# Side-chain replacements in a minibinder against bacterial thioredoxin

Target, bacterial thioredoxin: MTVHFNKEGFEKALATGQPVLVDFWAGWCGPCKMLAPTIEAIGEQYEGKAIVGKLDVDEEQELAIRYGVMSIPTVIFFKDGAEVERKVGVMPVQVYTDVLDKLG

Starting minibinder: SPEIREEIKELVKTLIYLLEKYGKADDDIYNRMKYLESKVLAYGDGALIIYIGSLVDNFEDFTVDEFINNLKQMLRIANAQ

All structures and binding changes described here were predicted by computation, and none was measured.

## Ser54 to Ile

The first design changed Ser54, in the binder's third helix, to Ile. The serine lay against the target's Trp28, Ser71 and Ile72 and hydrogen-bonded to the Ile72 backbone.

This design was predicted to bind far worse than the start, and no reliable bound structure emerged. Isoleucine has no hydroxyl for the hydrogen bond, and its branched side chain probably crowded the target's loops.

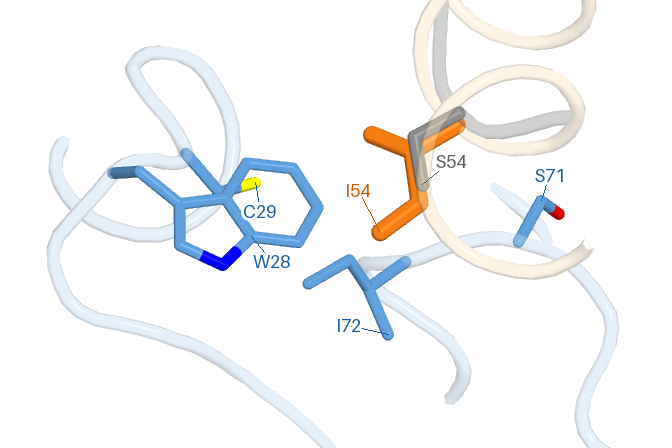
Ser54 to Ile, laid onto the earlier design's pose, with the old side chain in gray, the new one in orange and target residues Trp28, Cys29, Ser71 and Ile72 in blue. The close-ups each come from a single predicted structure, whose polar contacts are dashed; the description keeps to bonds found in a majority of the models.

## Gly53 to Asn

Gly53, in the same binder helix, only grazed the target's Met70 and Ser71. Its replacement with Asn had a negative predicted effect.

The binder could no longer be placed with confidence. Although glycine is generally a poor helix former, its lack of a side chain may have let this helix approach the target closely.

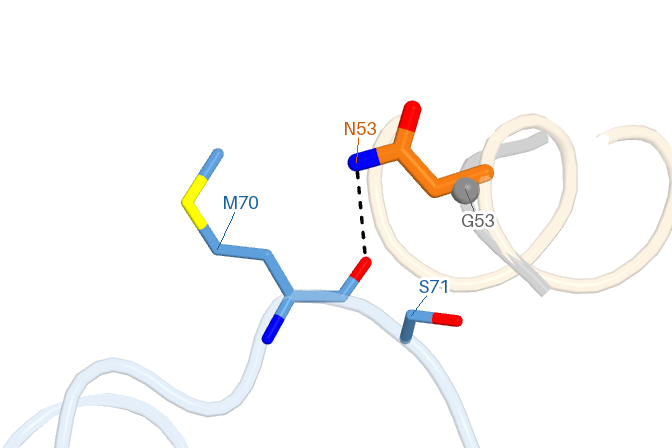
Gly53 to Asn, beside the target's Met70 and Ser71.

## Phe62 to Thr

In the loop after the third helix, the binder's Phe62 rested on the target's Pro31. Changing it to Thr was predicted to be tolerated, with binding about the same, and the start remained the best design so far.

The smaller threonine made only faint contact with Pro31, which suggests that the aromatic ring had contributed little there.

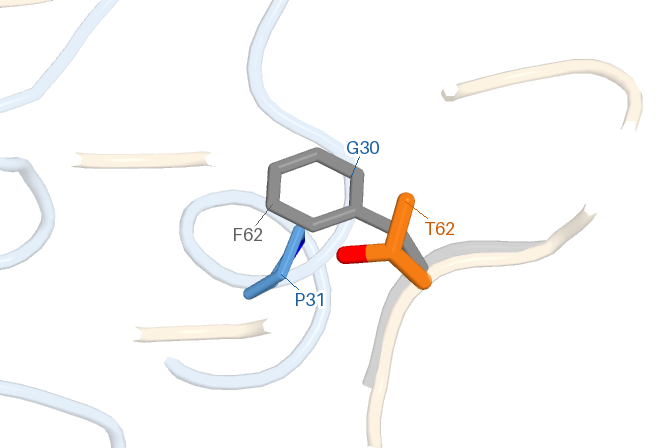
Phe62 to Thr, with the target's Gly30 and Pro31.

## Ser54 to Leu

This design put Leu in place of the binder's Ser54, the residue that sat among the target's Trp28, Ser71 and Ile72 and bonded to the backbone of the last.

It was expected to be a much weaker binder and gave no dependable complex. Leucine branches farther from the backbone than isoleucine yet fared similarly, so the likely problem was what they share: added bulk and no hydroxyl.

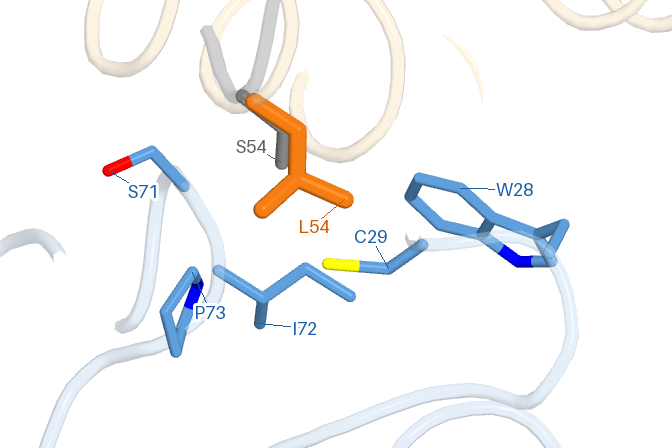
Ser54 to Leu, superimposed on the earlier design's pose, with the target's Trp28, Cys29, Ser71, Ile72 and Pro73.

## Ile50 to Val

Ile50, in the binder's third helix, nestled against a hydrophobic patch formed by the target's Trp28, Val57, Met70 and Ile72. With Val in its place, the design was predicted to bind more weakly.

Its position on the target was uncertain. Valine is just one carbon smaller, but that extra reach may have been needed to fill the patch.

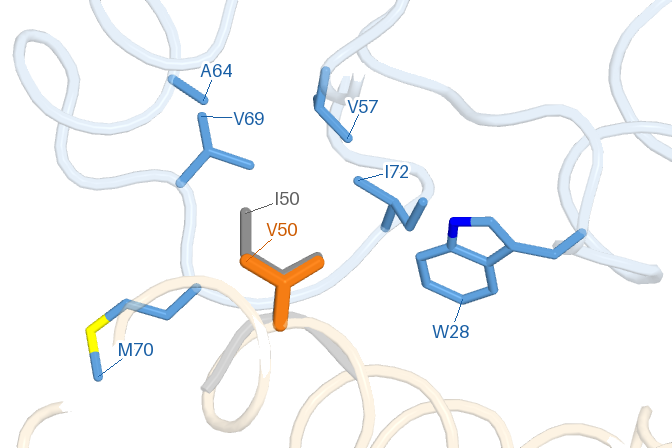
Ile50 to Val, among target residues including Trp28, Val57, Met70 and Ile72.

## Asn58 to Ile

Farther along the helix, the binder's Asn58 was replaced with Ile. The asparagine had touched the target's Pro31 and made a second hydrogen bond to the target's backbone at Ile72.

The replacement was predicted to be very damaging, and no convincing binding arrangement was found. Burying a backbone polar group without a partner is costly, and an isoleucine side chain cannot provide one.

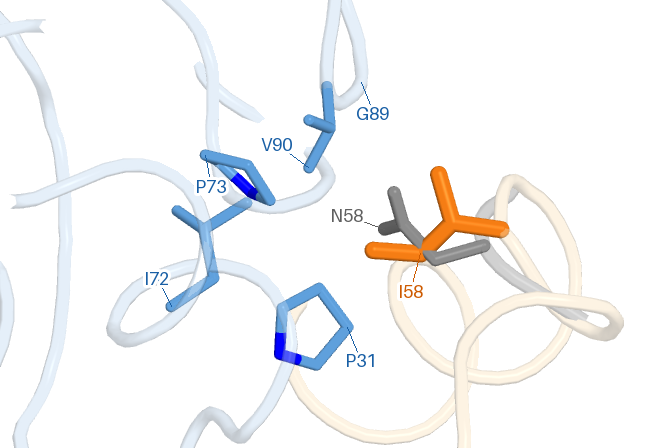
Asn58 to Ile, with the target's Pro31, Ile72, Pro73, Gly89 and Val90.

## Asn58 to Tyr

The same binder asparagine, with its contacts to the target's Pro31 and Ile72, was next changed to Tyr. This design was predicted to bind worse than the start.

Its contacts could not be assigned reliably. Tyrosine can form hydrogen bonds, but its hydroxyl sits beyond a large ring, probably too far out to stand in for the short amide.

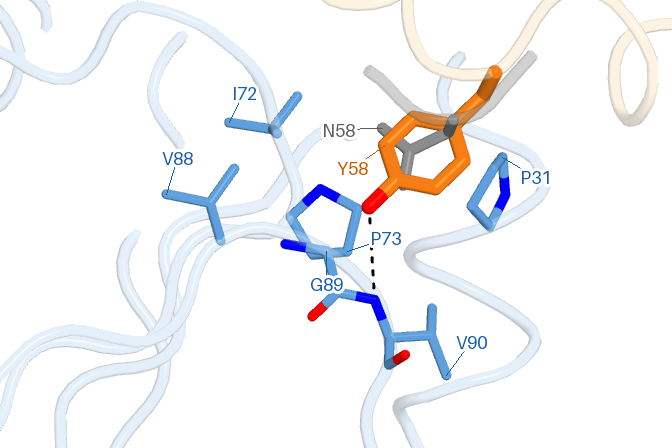
Asn58 to Tyr, with target residues including Pro31, Ile72, Val88 and Val90.

## Asp57 to Pro

The binder's Asp57, which leaned on the target's Ser71 and hydrogen-bonded to it, became Pro. The predicted effect was strongly negative.

No trustworthy complex was obtained. Besides removing the carboxylate, proline probably distorted the third helix, since it lacks the backbone NH used in helical hydrogen bonds.

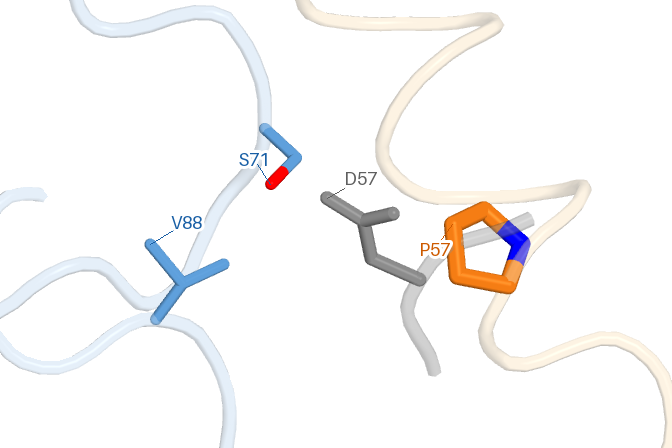
Asp57 to Pro, with the target's Ser71 and Val88.

## Glu66 to Lys

In the binder's fourth helix, Glu66 just brushed the target's Gly30. Replacing it with Lys reversed its charge, and the result was expected to be a weaker binder than the start, still the best design so far.

The bound arrangement was unclear. So light a contact hardly explains the loss, which may instead have reflected electrostatics acting over a longer distance.

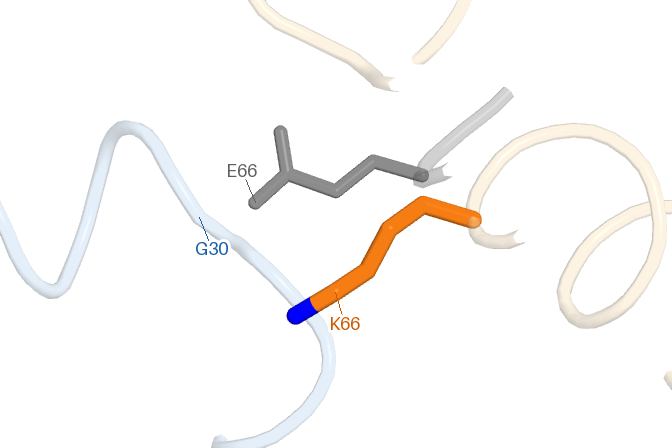
Glu66 to Lys, near the target's Gly30.

## Tyr51 to Arg

Tyr51, in the binder's third helix, pressed against the target's Trp28 and formed a hydrogen bond with it. With Arg at this position, the design was predicted to bind far more tightly, and it became the best design so far.

Arg51 still lay against Trp28, though without the hydrogen bond. Arginine's flat, positively charged end can interact favorably with an aromatic ring. Such a cation–π interaction is a plausible reason, but the contacts alone did not explain the size of the gain.

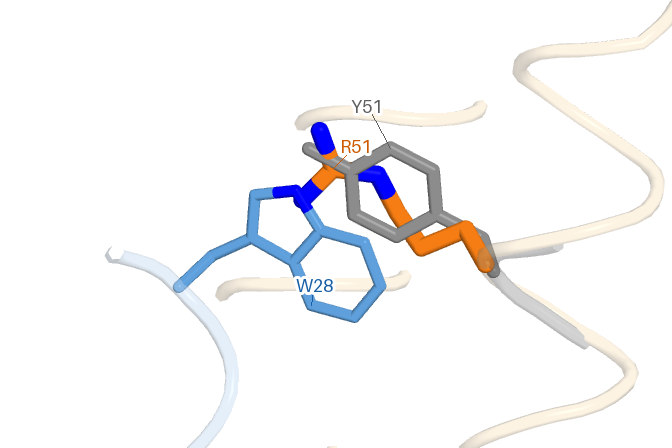
Tyr51 to Arg, beside the target's Trp28.

## Glu66 to Arg

With Arg51 carried forward, the binder's Glu66, in marginal contact with the target's Gly30, was changed to Arg. The design was predicted to bind much worse than the best design so far.

Arg66 came close to the target's Lys33, and the binder's Ser54 lost its packing against the target's Ile72. Repulsion between the positive charges was a likely cause, and it would also fit the earlier result with lysine.

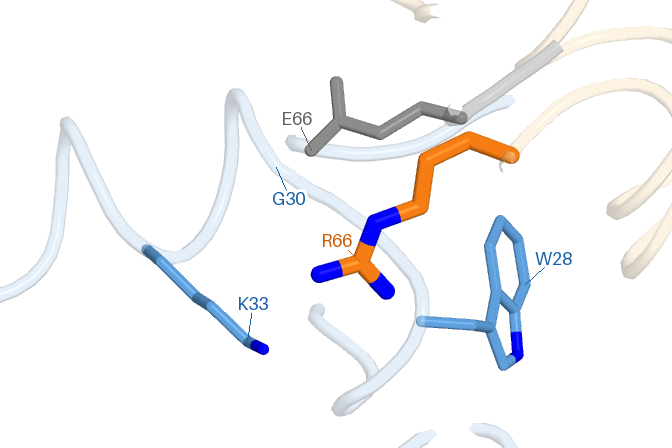
Glu66 to Arg, with the target's Trp28, Gly30 and Lys33.

## Arg51 to Ile

The binder's Arg51, lying against the target's Trp28, was replaced with Ile. This was predicted to be highly damaging.

Ile51 also touched Trp28, but the binder's Ile50 lost contact with the target's Val57. Tyrosine, arginine and isoleucine all reached the tryptophan, so arginine's advantage probably came from its charge or its long, flexible shape.

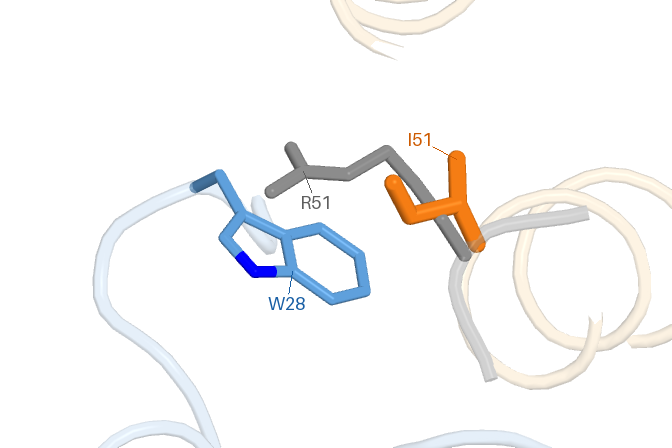
Arg51 to Ile, beside the target's Trp28.

## Asn70 to Phe

In the best design so far, Asn70 of the binder's fourth helix also rested against the target's Trp28. Exchanging it for Phe gave a design expected to be a far weaker binder.

It had no well-defined position on the target. Two aromatic rings can pair well, but there may have been too little room for another beside Trp28.

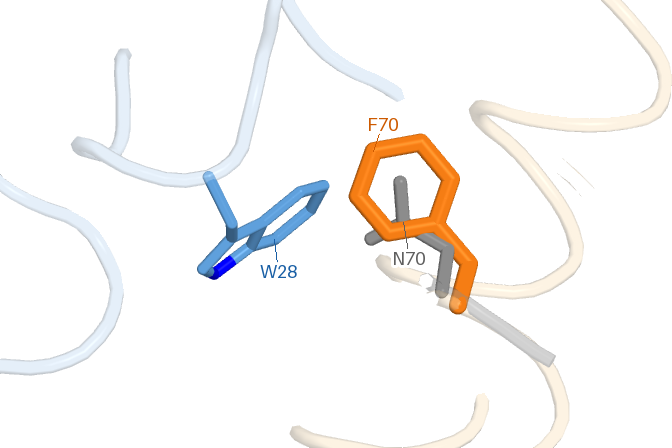
Asn70 to Phe, with the target's Trp28.

## Asp61 to Leu

At the end of the binder's third helix, Asp61 sat against the target's Pro31. Its replacement with Leu was predicted to be advantageous and was carried forward alongside Arg51.

Leu61 kept the contact with Pro31 and also reached the target's Val90. Both are nonpolar, so they probably suited a hydrocarbon side chain better than a carboxylate, which is costly to remove from water.

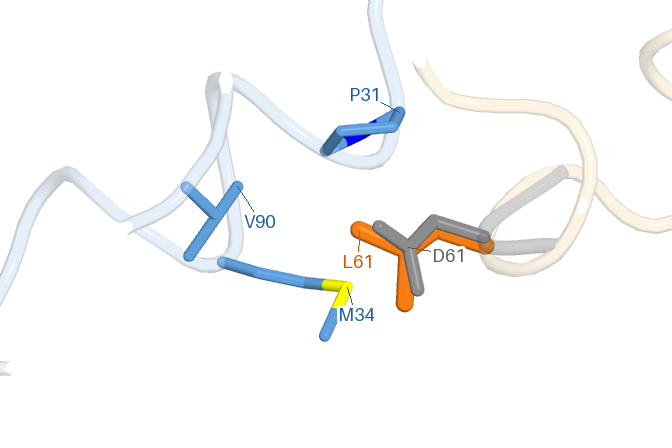
Asp61 to Leu, with the target's Pro31, Met34 and Val90.

## Asn70 to Val

In the design carrying Arg51 and Leu61, the binder's Asn70 only skimmed the target's Trp28. With Val there, the design was predicted to bind better and became the best design so far.

Val70 settled against Trp28, as did the binder's Gln73, and the binder's Arg51 gained a salt bridge to the target's Asp58. Meanwhile, the binder's Leu41 lost contact with the target's Met70. A compact nonpolar side chain seemed to fit where the larger phenylalanine had not, although some of the benefit may have come from these surrounding adjustments.

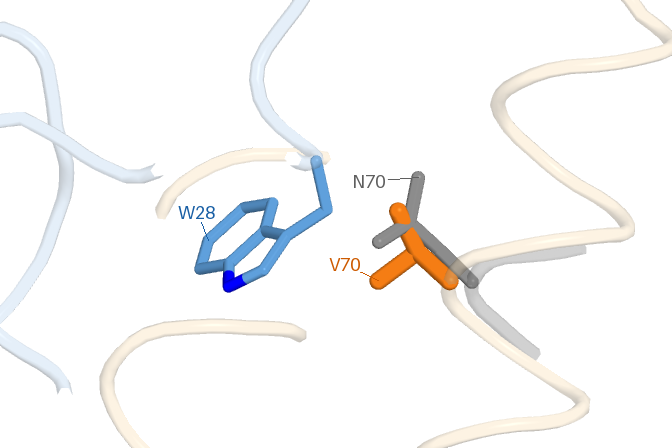
Asn70 to Val, with the target's Trp28.

## Thr14 to Val

Thr14, in the binder's first helix, had no consistent contact with the target. Changing it to Val had an essentially neutral predicted effect, and the replacement was not kept.

Val14 made no lasting contact either. The two side chains are similar in shape, and a swap away from the interface probably disturbed little.

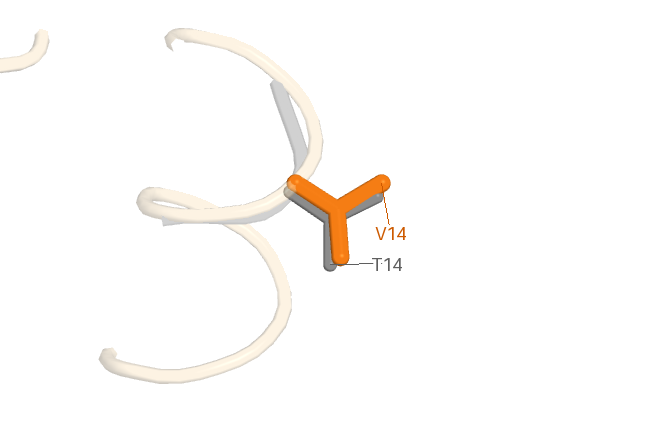
Thr14 to Val, with no target residue near enough to be drawn.

## The resulting design

The best design overall combined Tyr51 to Arg, Asp61 to Leu and Asn70 to Val. It was predicted to bind far better than the start, and its interface was modelled with confidence.

Final sequence: SPEIREEIKELVKTLIYLLEKYGKADDDIYNRMKYLESKVLAYGDGALIIRIGSLVDNFELFTVDEFINVLKQMLRIANAQ

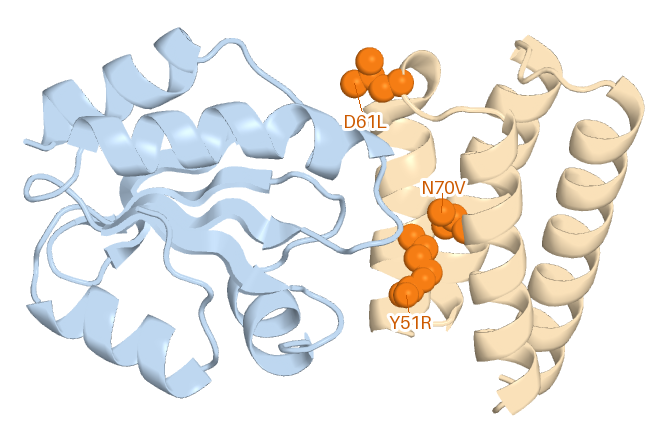
The whole final complex, with the target in pale blue, the binder in pale orange and the side chains that differ from the start as orange spheres.

## What thioredoxin wants from a binder

The predictions favored an interface carried by the binder's third helix, laid across the target's loops around Trp28 and Met70 to Ile72. At its center, they favored small polar side chains: Ser54 and Asn58 bonding to the backbone of the target's Ile72, and Asp57 bonding to the target's Ser71. Beside these, the binder's Ile50 covered the hydrophobic patch, Ile49 lay on the target's Met70, and Gly53 appeared to leave room for a close approach.

Around the target's Trp28, the preferred binder residues were a compact, nonpolar Val70 and a long, positive Arg51, which also paired with the target's Asp58. At binder position 61, a nonpolar leucine was favored, touching the target's Pro31, Met34 and Val90 in the final complex. Binder positions 14 and 62 each tolerated the one replacement tried.

The predictions argued against adding bulk at binder positions 53 and 54, shortening Ile50, giving up the amide of Asn58, or putting proline at 57, isoleucine at 51 or phenylalanine at 70. They also disfavored a positive charge at binder position 66, near the target's Lys33.